The target is the flagellar protein FlaF from Breoghania.

Target sequence: MYNQATAAYQKMSQTGVNPRDLEATLLMKAAGKLQNVVDHWDEVSRSELSEQLTYNRRLWTFLLAAVSEADNPLPEAIKLNITNLGVFIMNRTLEVMYKPDPQRLLSLISINRNIAEGLRGRG

Starting minibinder: MTLSELIKELKELLDKHPDNPSVKYYRFLLDAIEKEAKENPNDKSLIAFLIEIGEEIIKHFKKIVKNQ

Modelled complex:
């Protein structure tokens, strides 16, 4: 249940040194790259959009690979969330690459931020 | 830095701190980087991505051991 996972997260956050802070930092970095595209939507090229979308897709591919390892120490609830959302992220990335749409890009940013907050124990 | 240099640096860093409880997780991350590079050795864009996240991984592990 979420109560046991929440207690573990709170204890780790209290030390100020949280291994899952890395994943949250990576997700926020990718979200920031995409946010910059949204903020400059009328100025960025299709190539620049594709670069930042590809960065986020590669990050999610890496996270999916990491959570699939037998000895991955992340809580099972977090692994499930990453697994379930990873497929959506891959599909949405392709959609935005072929039909650029800042609202769909904002959804990718929101997912990254929401997962990052969950990893840091805010979720 | 090259991906080979990054992998070497991270391996050496983890070996210096064998009792740190985070080492097992960071070895998983290192193994994931090596696996992706092995499966896609000529994908320059992927290699650049792996270098960028690997640098962040090294930075965060250094932060963990500095705060101990």
């Amino acid at each position: 249940m979420y109560n046991q996972a929440t207690a573990a997260y709170q204890k780790m956050s209290q030390t100020g040194v949280n291994p899952r802070d890395l994943e949250a930092t990576l997700l926020m970095k990718a979200a920031g790259k995409l946010q910059n595209v949204v903020d400059h939507w009328d100025e960025v090229s299709r190539s620049e959009l594709s670069e930042q979308l590809t960065y986020n897709r590669r990050l999610w591919t890496f996270l999916l690979a990491a959570v699939s390892e037998a000895d991955n120490p992340l809580p099972e609830a977090i692994k499930l969330n990453i697994t379930n959302l990873g497929v959506f992220i891959m599909n949405r990335t392709l959609e935005v690459m072929y039909k650029p749409d800042p609202q769909r890009l904002l959804s990718l940013i929101s997912i990254n931020r929401n997962i990052a907050e969950g990893l840091r124990g805010r979720g | 830095m090259t991906l080979s240099e990054l992998i070497k640096e991270l391996k050496e860093l983890l070996d210096k701190h064998p009792d740190n409880p985070s080492v097992k997780y960071y070895r998983f991350l290192l193994d994931a980087i090596e696996k992706e590079a092995k499966e896609n050795p000529n994908d320059k864009s992927l290699i650049a991505f792996l270098i960028e996240i690997g640098e962040e991984i090294i930075k965060h592990f250094k932060k963990i051991v500095k705060n101990q």

Every structure and binding effect described here is a computational prediction, not a measurement.

The model suggests that changing the binder's isoleucine 57 to phenylalanine leaves affinity lower than before. Ile57, in helix 3, rests against the target's Leu22. The ring keeps that contact and also reaches target Phe62, so the loss may reflect a poor fit for the extra bulk. The starting design remains the baseline.

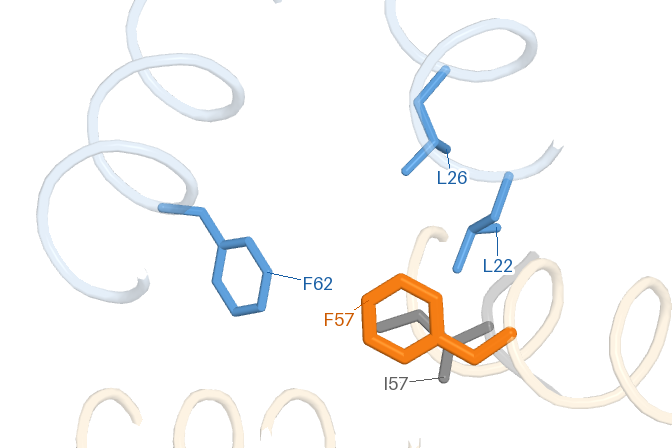
Isoleucine 57 to phenylalanine, with the old side chain in gray, the new one in orange, and target Leu22, Leu26 and Phe62 in blue. Each close-up shows one of several predicted models, with close polar atoms joined by dashes; a bond that most other predictions lack is treated as absent in the text.

The leucine 46 to serine mutant is predicted to bind more avidly than the baseline. Leu46, in helix 3, lies against target Arg58, which serine only grazes. Elsewhere, binder His60 gains a hydrogen bond to the backbone of target Leu22. The helix may settle differently, but the local contacts don't explain the gain. Ser46 is carried forward.

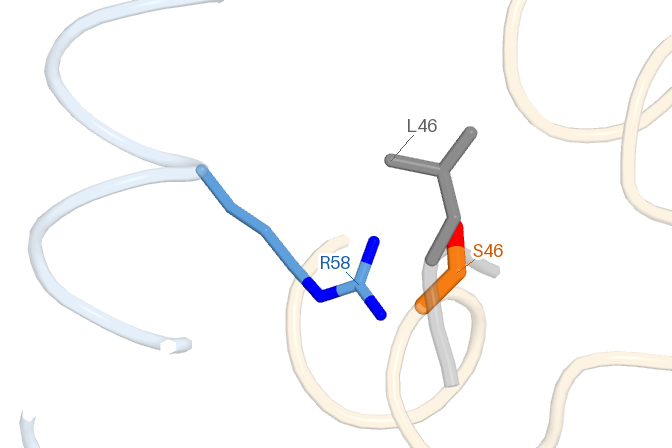
Leucine 46 to serine, beside target Arg58.

If aspartate 43 to asparagine and isoleucine 57 to phenylalanine are made together, binding is expected to get worse. The neutral amide gives up the salt bridge from the binder's loop to target Arg58. Phe57 again meets target Leu22 and Phe62, and binder His60 loses its new hydrogen bond. Since Phe57 is unfavorable alone, the cost of removing the charge is unclear.

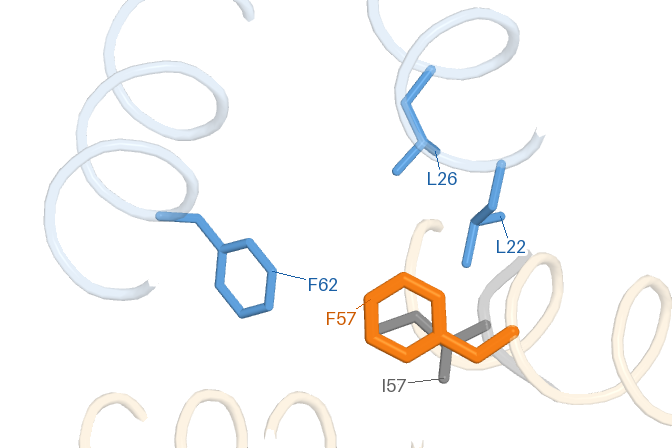
Isoleucine 57 to phenylalanine, among target Leu22, Leu26 and Phe62.

Looking at alanine 32 to leucine with phenylalanine 49 to isoleucine, the computed verdict is strongly unfavorable. In helix 2, Leu32 keeps target Phe62 and adds Ala65 and Ala66. In helix 3, Ile49 holds target Tyr55 and Arg58 but loses Leu59. The ring's lost reach is a plausible cause, though neither substitution is tested alone.

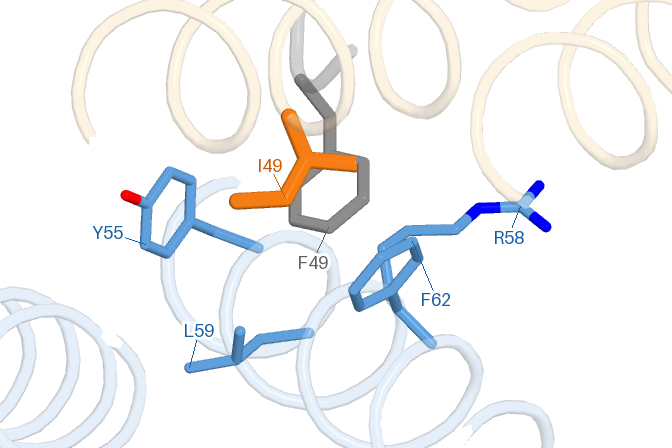
Phenylalanine 49 to isoleucine, with target Tyr55, Arg58, Leu59 and Phe62.

The model suggests that proline 21 to lysine plus serine 46 to alanine leaves affinity about where it was. The loop proline touches target Val17, whereas lysine finds no lasting partner. Ala46, like serine, only brushes target Arg58. Neither the proline contact nor the serine hydroxyl seems essential, and the baseline stands.

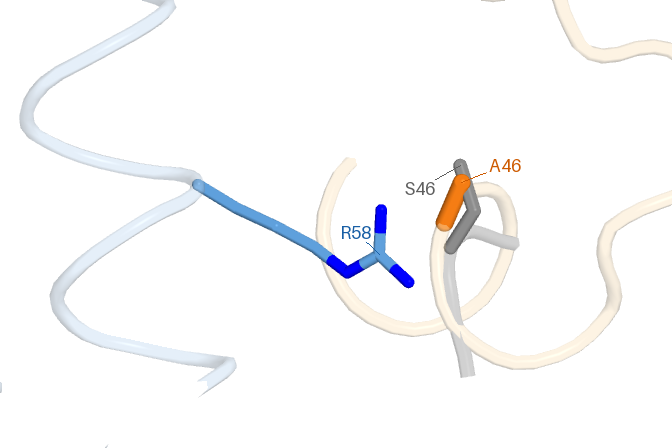
Serine 46 to alanine, next to target Arg58.

The candidate combining serine 22 to tyrosine and phenylalanine 28 to tyrosine is predicted to bind much as the baseline does. Both sit in helix 2. Ser22 hardly reaches target Val17, while Tyr22 lies against target Met12 and Pro19. Tyr28 keeps target Ala66 and Glu69 but loses Ala65. A gain and a loss may cancel, or both may be negligible. Neither substitution is kept.

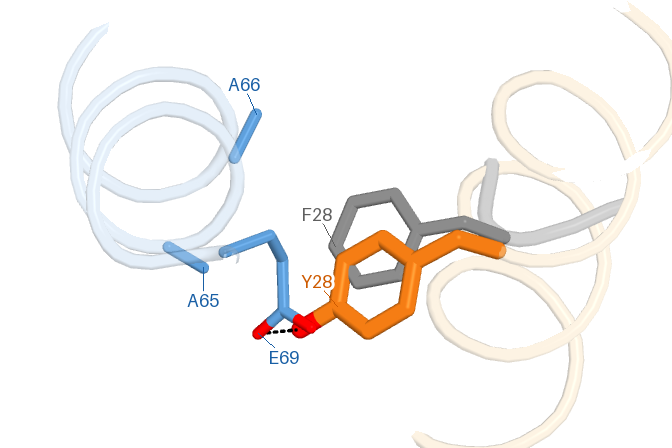
Phenylalanine 28 to tyrosine, with target Ala65, Ala66 and Glu69.

If tyrosine 26 to leucine and phenylalanine 28 to lysine are made, the binder is expected to bind worse. Leu26, in helix 2, nearly loses touch with target Leu22. Lys28 trades the ring's packing against target Ala65, Ala66 and Glu69 for a salt bridge to Asp71. Polar contacts also rearrange along binder helix 3. The new charge pairing apparently cannot make up for the lost aromatic packing.

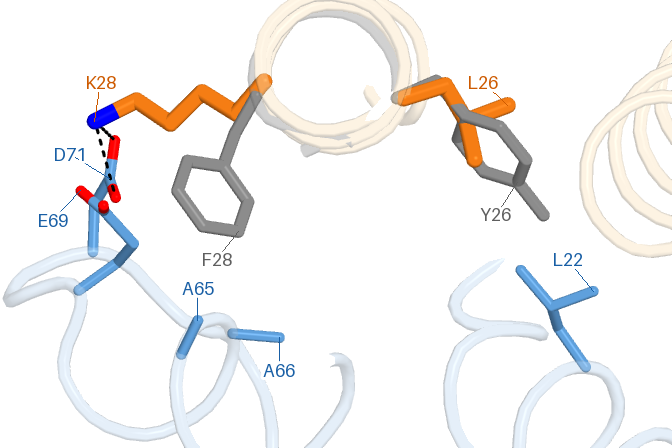
Phenylalanine 28 to lysine and tyrosine 26 to leucine, with target Leu22, Ala65, Ala66, Glu69 and Asp71.

For phenylalanine 28 to serine with serine 45 to tyrosine, the predicted verdict is unfavorable. Ser28 still meets target Glu69 but no longer covers Ala65 and Ala66. In helix 3, Tyr45 loses serine's hydrogen bond to target Arg58 and merely skims that residue and Glu51. Either loss could matter, despite a new salt bridge between binder Glu56 and target Lys29.

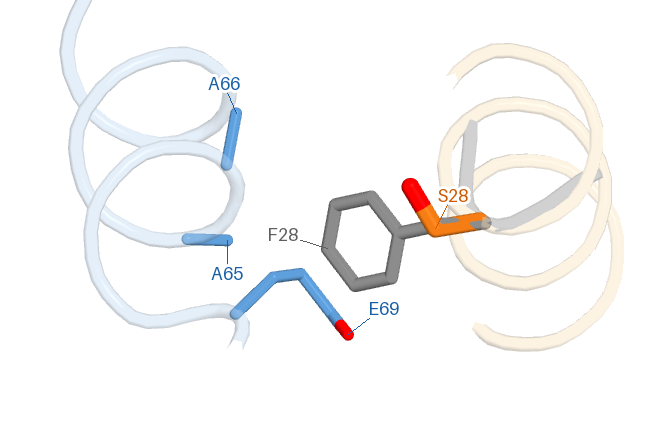
Phenylalanine 28 to serine, with target Ala65, Ala66 and Glu69.

The model puts affinity far lower after tyrosine 25 to leucine and phenylalanine 28 to asparagine. Leu25, in helix 2, still touches target Pro19 and Pro73 but has no hydroxyl to bond with Glu23. Asn28 retains only target Glu69. Losing a hydrogen bond together with the nonpolar cover over the target's alanines probably explains the large drop.

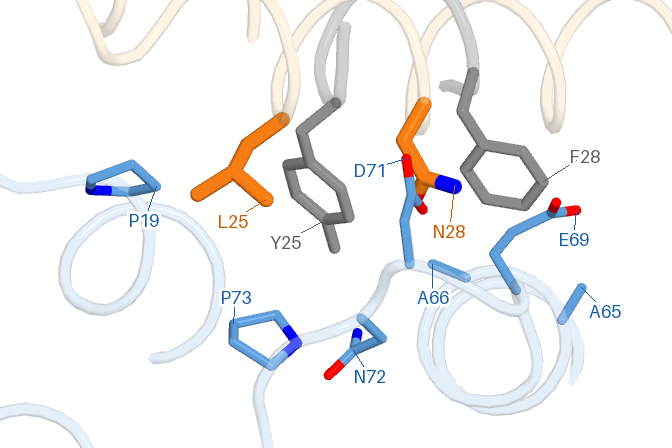
Tyrosine 25 to leucine and phenylalanine 28 to asparagine, with target Pro19, Ala65, Ala66, Glu69, Asp71, Asn72 and Pro73.

The mutant carrying tyrosine 26 to tryptophan and isoleucine 33 to valine is predicted to bind far less avidly than the baseline. The original helix 2 residues contact target Leu22 and Phe62, respectively. This candidate cannot be placed reliably on the target, so there are no new contacts to explain the result.

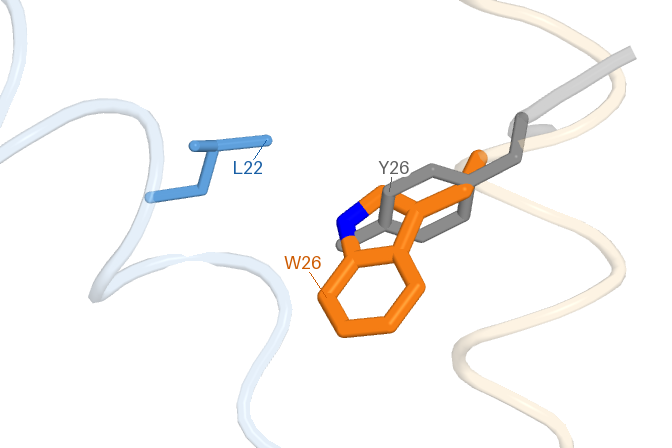
Tyrosine 26 to tryptophan, with target Leu22.

If serine 22 to phenylalanine and alanine 32 to tyrosine are made, the binder is expected to bind better. Where serine made almost no contact, Phe22 nestles among target Ala5, Ala8, Met12, Pro19 and Pro73, a nonpolar cluster well suited to a phenyl ring. Tyr32 keeps target Phe62 and adds Ala65. Binder Tyr25 shifts from target Pro19 toward Ala66 and Asp71, and binder Ile33 leaves target Phe62. Broader hydrophobic burial is the likely benefit, though the credit cannot be divided. Both substitutions join Ser46 in the baseline.

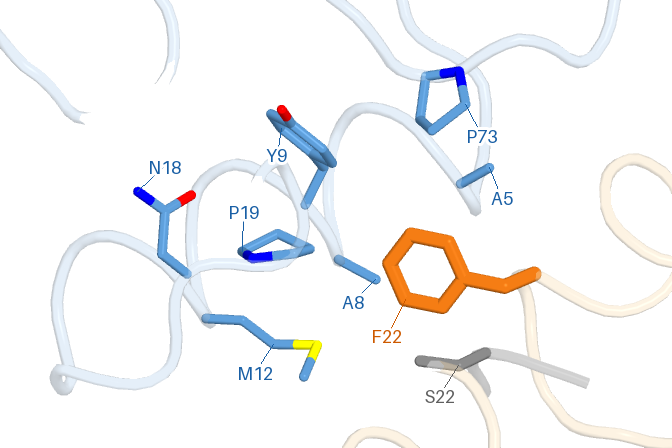
Serine 22 to phenylalanine, with target Ala5, Ala8, Tyr9, Met12, Asn18, Pro19 and Pro73.

Looking at serine 46 to phenylalanine, the computed verdict is neutral. The ring restores the packing against target Arg58 that serine lacks, with no evident benefit. It also argues against size alone being leucine's drawback here.

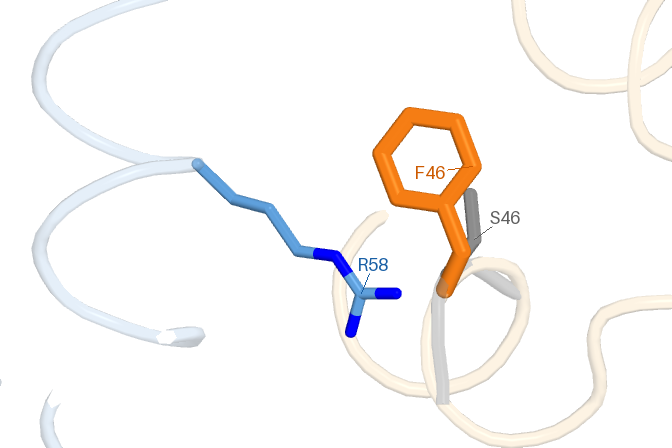
Serine 46 to phenylalanine, beside target Arg58.

The model suggests that serine 46 to glutamate leaves affinity roughly unchanged. Glutamate lies along target Arg58 and forms a salt bridge with it. That may add little because binder Asp43 already pairs with this arginine. Ser46 stays.

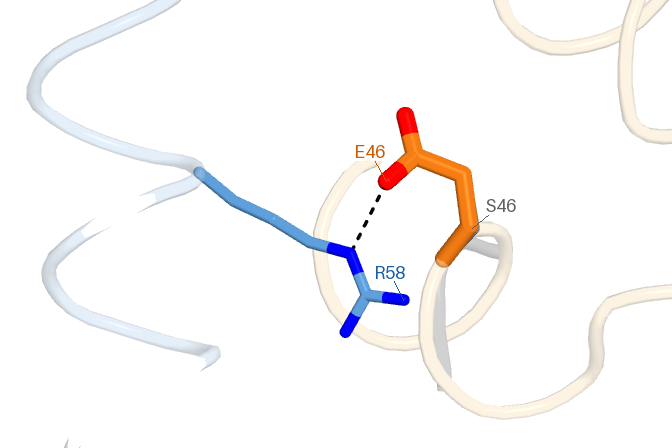
Serine 46 to glutamate, beside target Arg58.

The proline 21 to isoleucine mutant is predicted to bind about as well as the baseline. Pro21 now rests against target Gln4 and Ala8, while isoleucine makes only glancing contact with target Lys11. This loop position again appears to contribute little, and proline is retained.

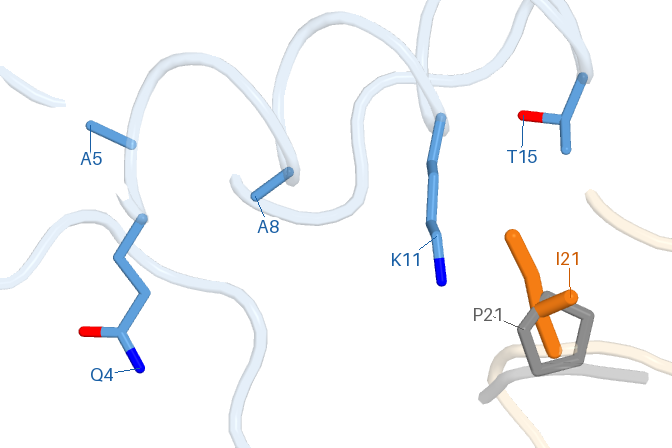
Proline 21 to isoleucine, with target Gln4, Ala5, Ala8, Lys11 and Thr15.

If phenylalanine 28 to tryptophan and isoleucine 64 to tyrosine are made, binding is expected to worsen. Trp28 adds target Phe62 and a hydrogen bond to Glu69, while Tyr64, in helix 3, keeps target Met12 and adds Val17. However, binder Tyr25 loses its hydrogen bond to target Asn72, binder Tyr26 leaves target Leu22, and binder Lys63 loses its salt bridge to target Asp21. The larger rings may gain their contacts by displacing others.

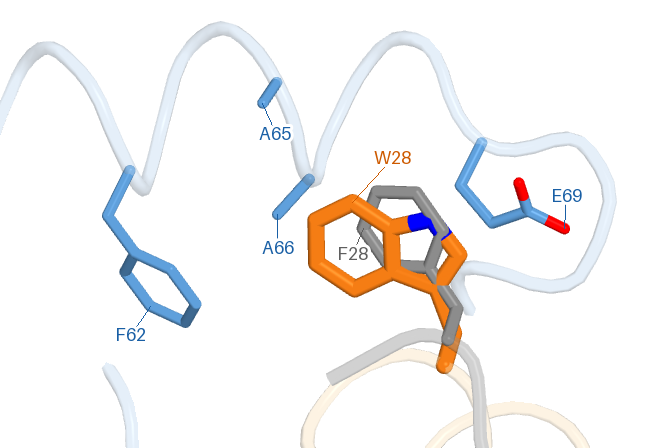
Phenylalanine 28 to tryptophan, with target Phe62, Ala65, Ala66 and Glu69.

For isoleucine 57 to tryptophan, the predicted verdict is strongly unfavorable. Tryptophan touches target Leu22 as isoleucine does, but binder Phe22 loses target Met12, and binder Tyr25 loses target Asp71 and Asn72. Taken with the phenylalanine result, this suggests that a bulky ring here disturbs how the binder sits.

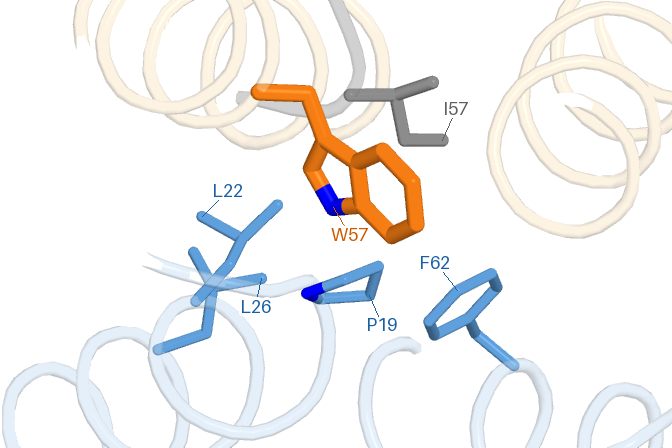
Isoleucine 57 to tryptophan, with target Pro19, Leu22, Leu26 and Phe62.

The model suggests that serine 45 to arginine leaves affinity about where it was. The hydrogen bond to target Arg58 gives way to packing against target Glu51. Either the trade is even or neither contact matters much, and the substitution is not kept.

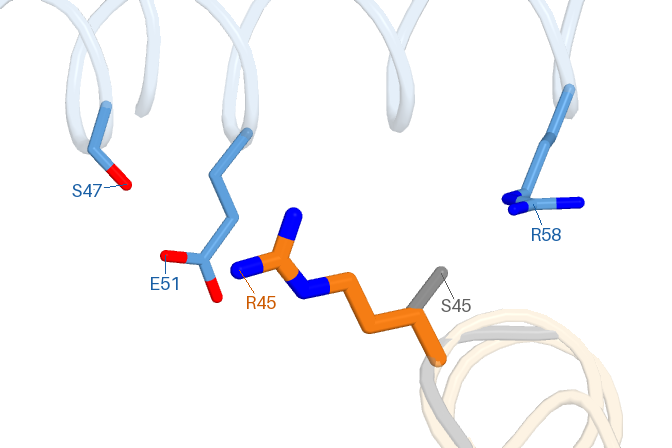
Serine 45 to arginine, with target Ser47, Glu51 and Arg58.

The best design overall carries leucine 46 to serine, serine 22 to phenylalanine and alanine 32 to tyrosine. It is predicted to bind far better than the start, with a confidently modelled interface.

Final sequence: MTLSELIKELKELLDKHPDNPFVKYYRFLLDYIEKEAKENPNDKSSIAFLIEIGEEIIKHFKKIVKNQ

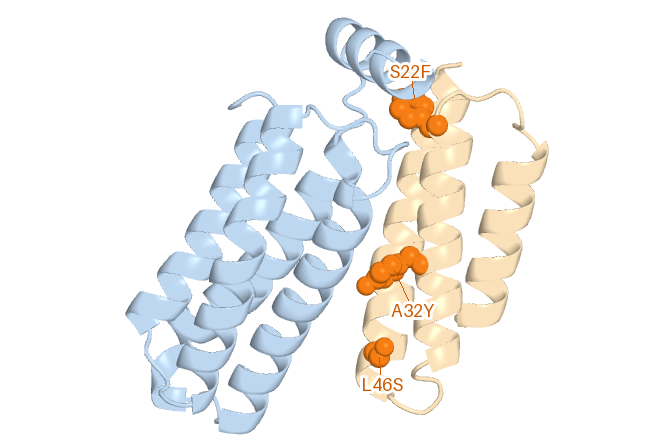
The final complex, with the target in pale blue, the binder in pale orange, and side chains that differ from the start as orange spheres.

Against FlaF, the predictions favor an aromatic face on binder helix 2. Phe22 and Tyr32, introduced together, cover nonpolar patches around target Met12 and Phe62. Binder Tyr25 supplies hydrogen bonds to target Glu23 and Asn72, binder Tyr26 meets target Leu22, and binder Phe28 covers target Ala65 and Ala66. Position 28 seems to want phenylalanine or tyrosine: candidates with lysine, serine, asparagine or tryptophan there all fare worse, though each has a second substitution.

On helix 3, the predictions favor keeping Phe49 against target Tyr55, Arg58 and Leu59, and a compact aliphatic Ile57 against target Leu22. The best design also retains salt bridges from binder Asp43, Glu52, Glu56 and Lys63. Binder positions 21, 45 and 46 look more permissive, although serine beats leucine at 46. The clearest thing to avoid is a large ring at 57, and extra contacts anywhere deserve caution when they come at the expense of existing ones.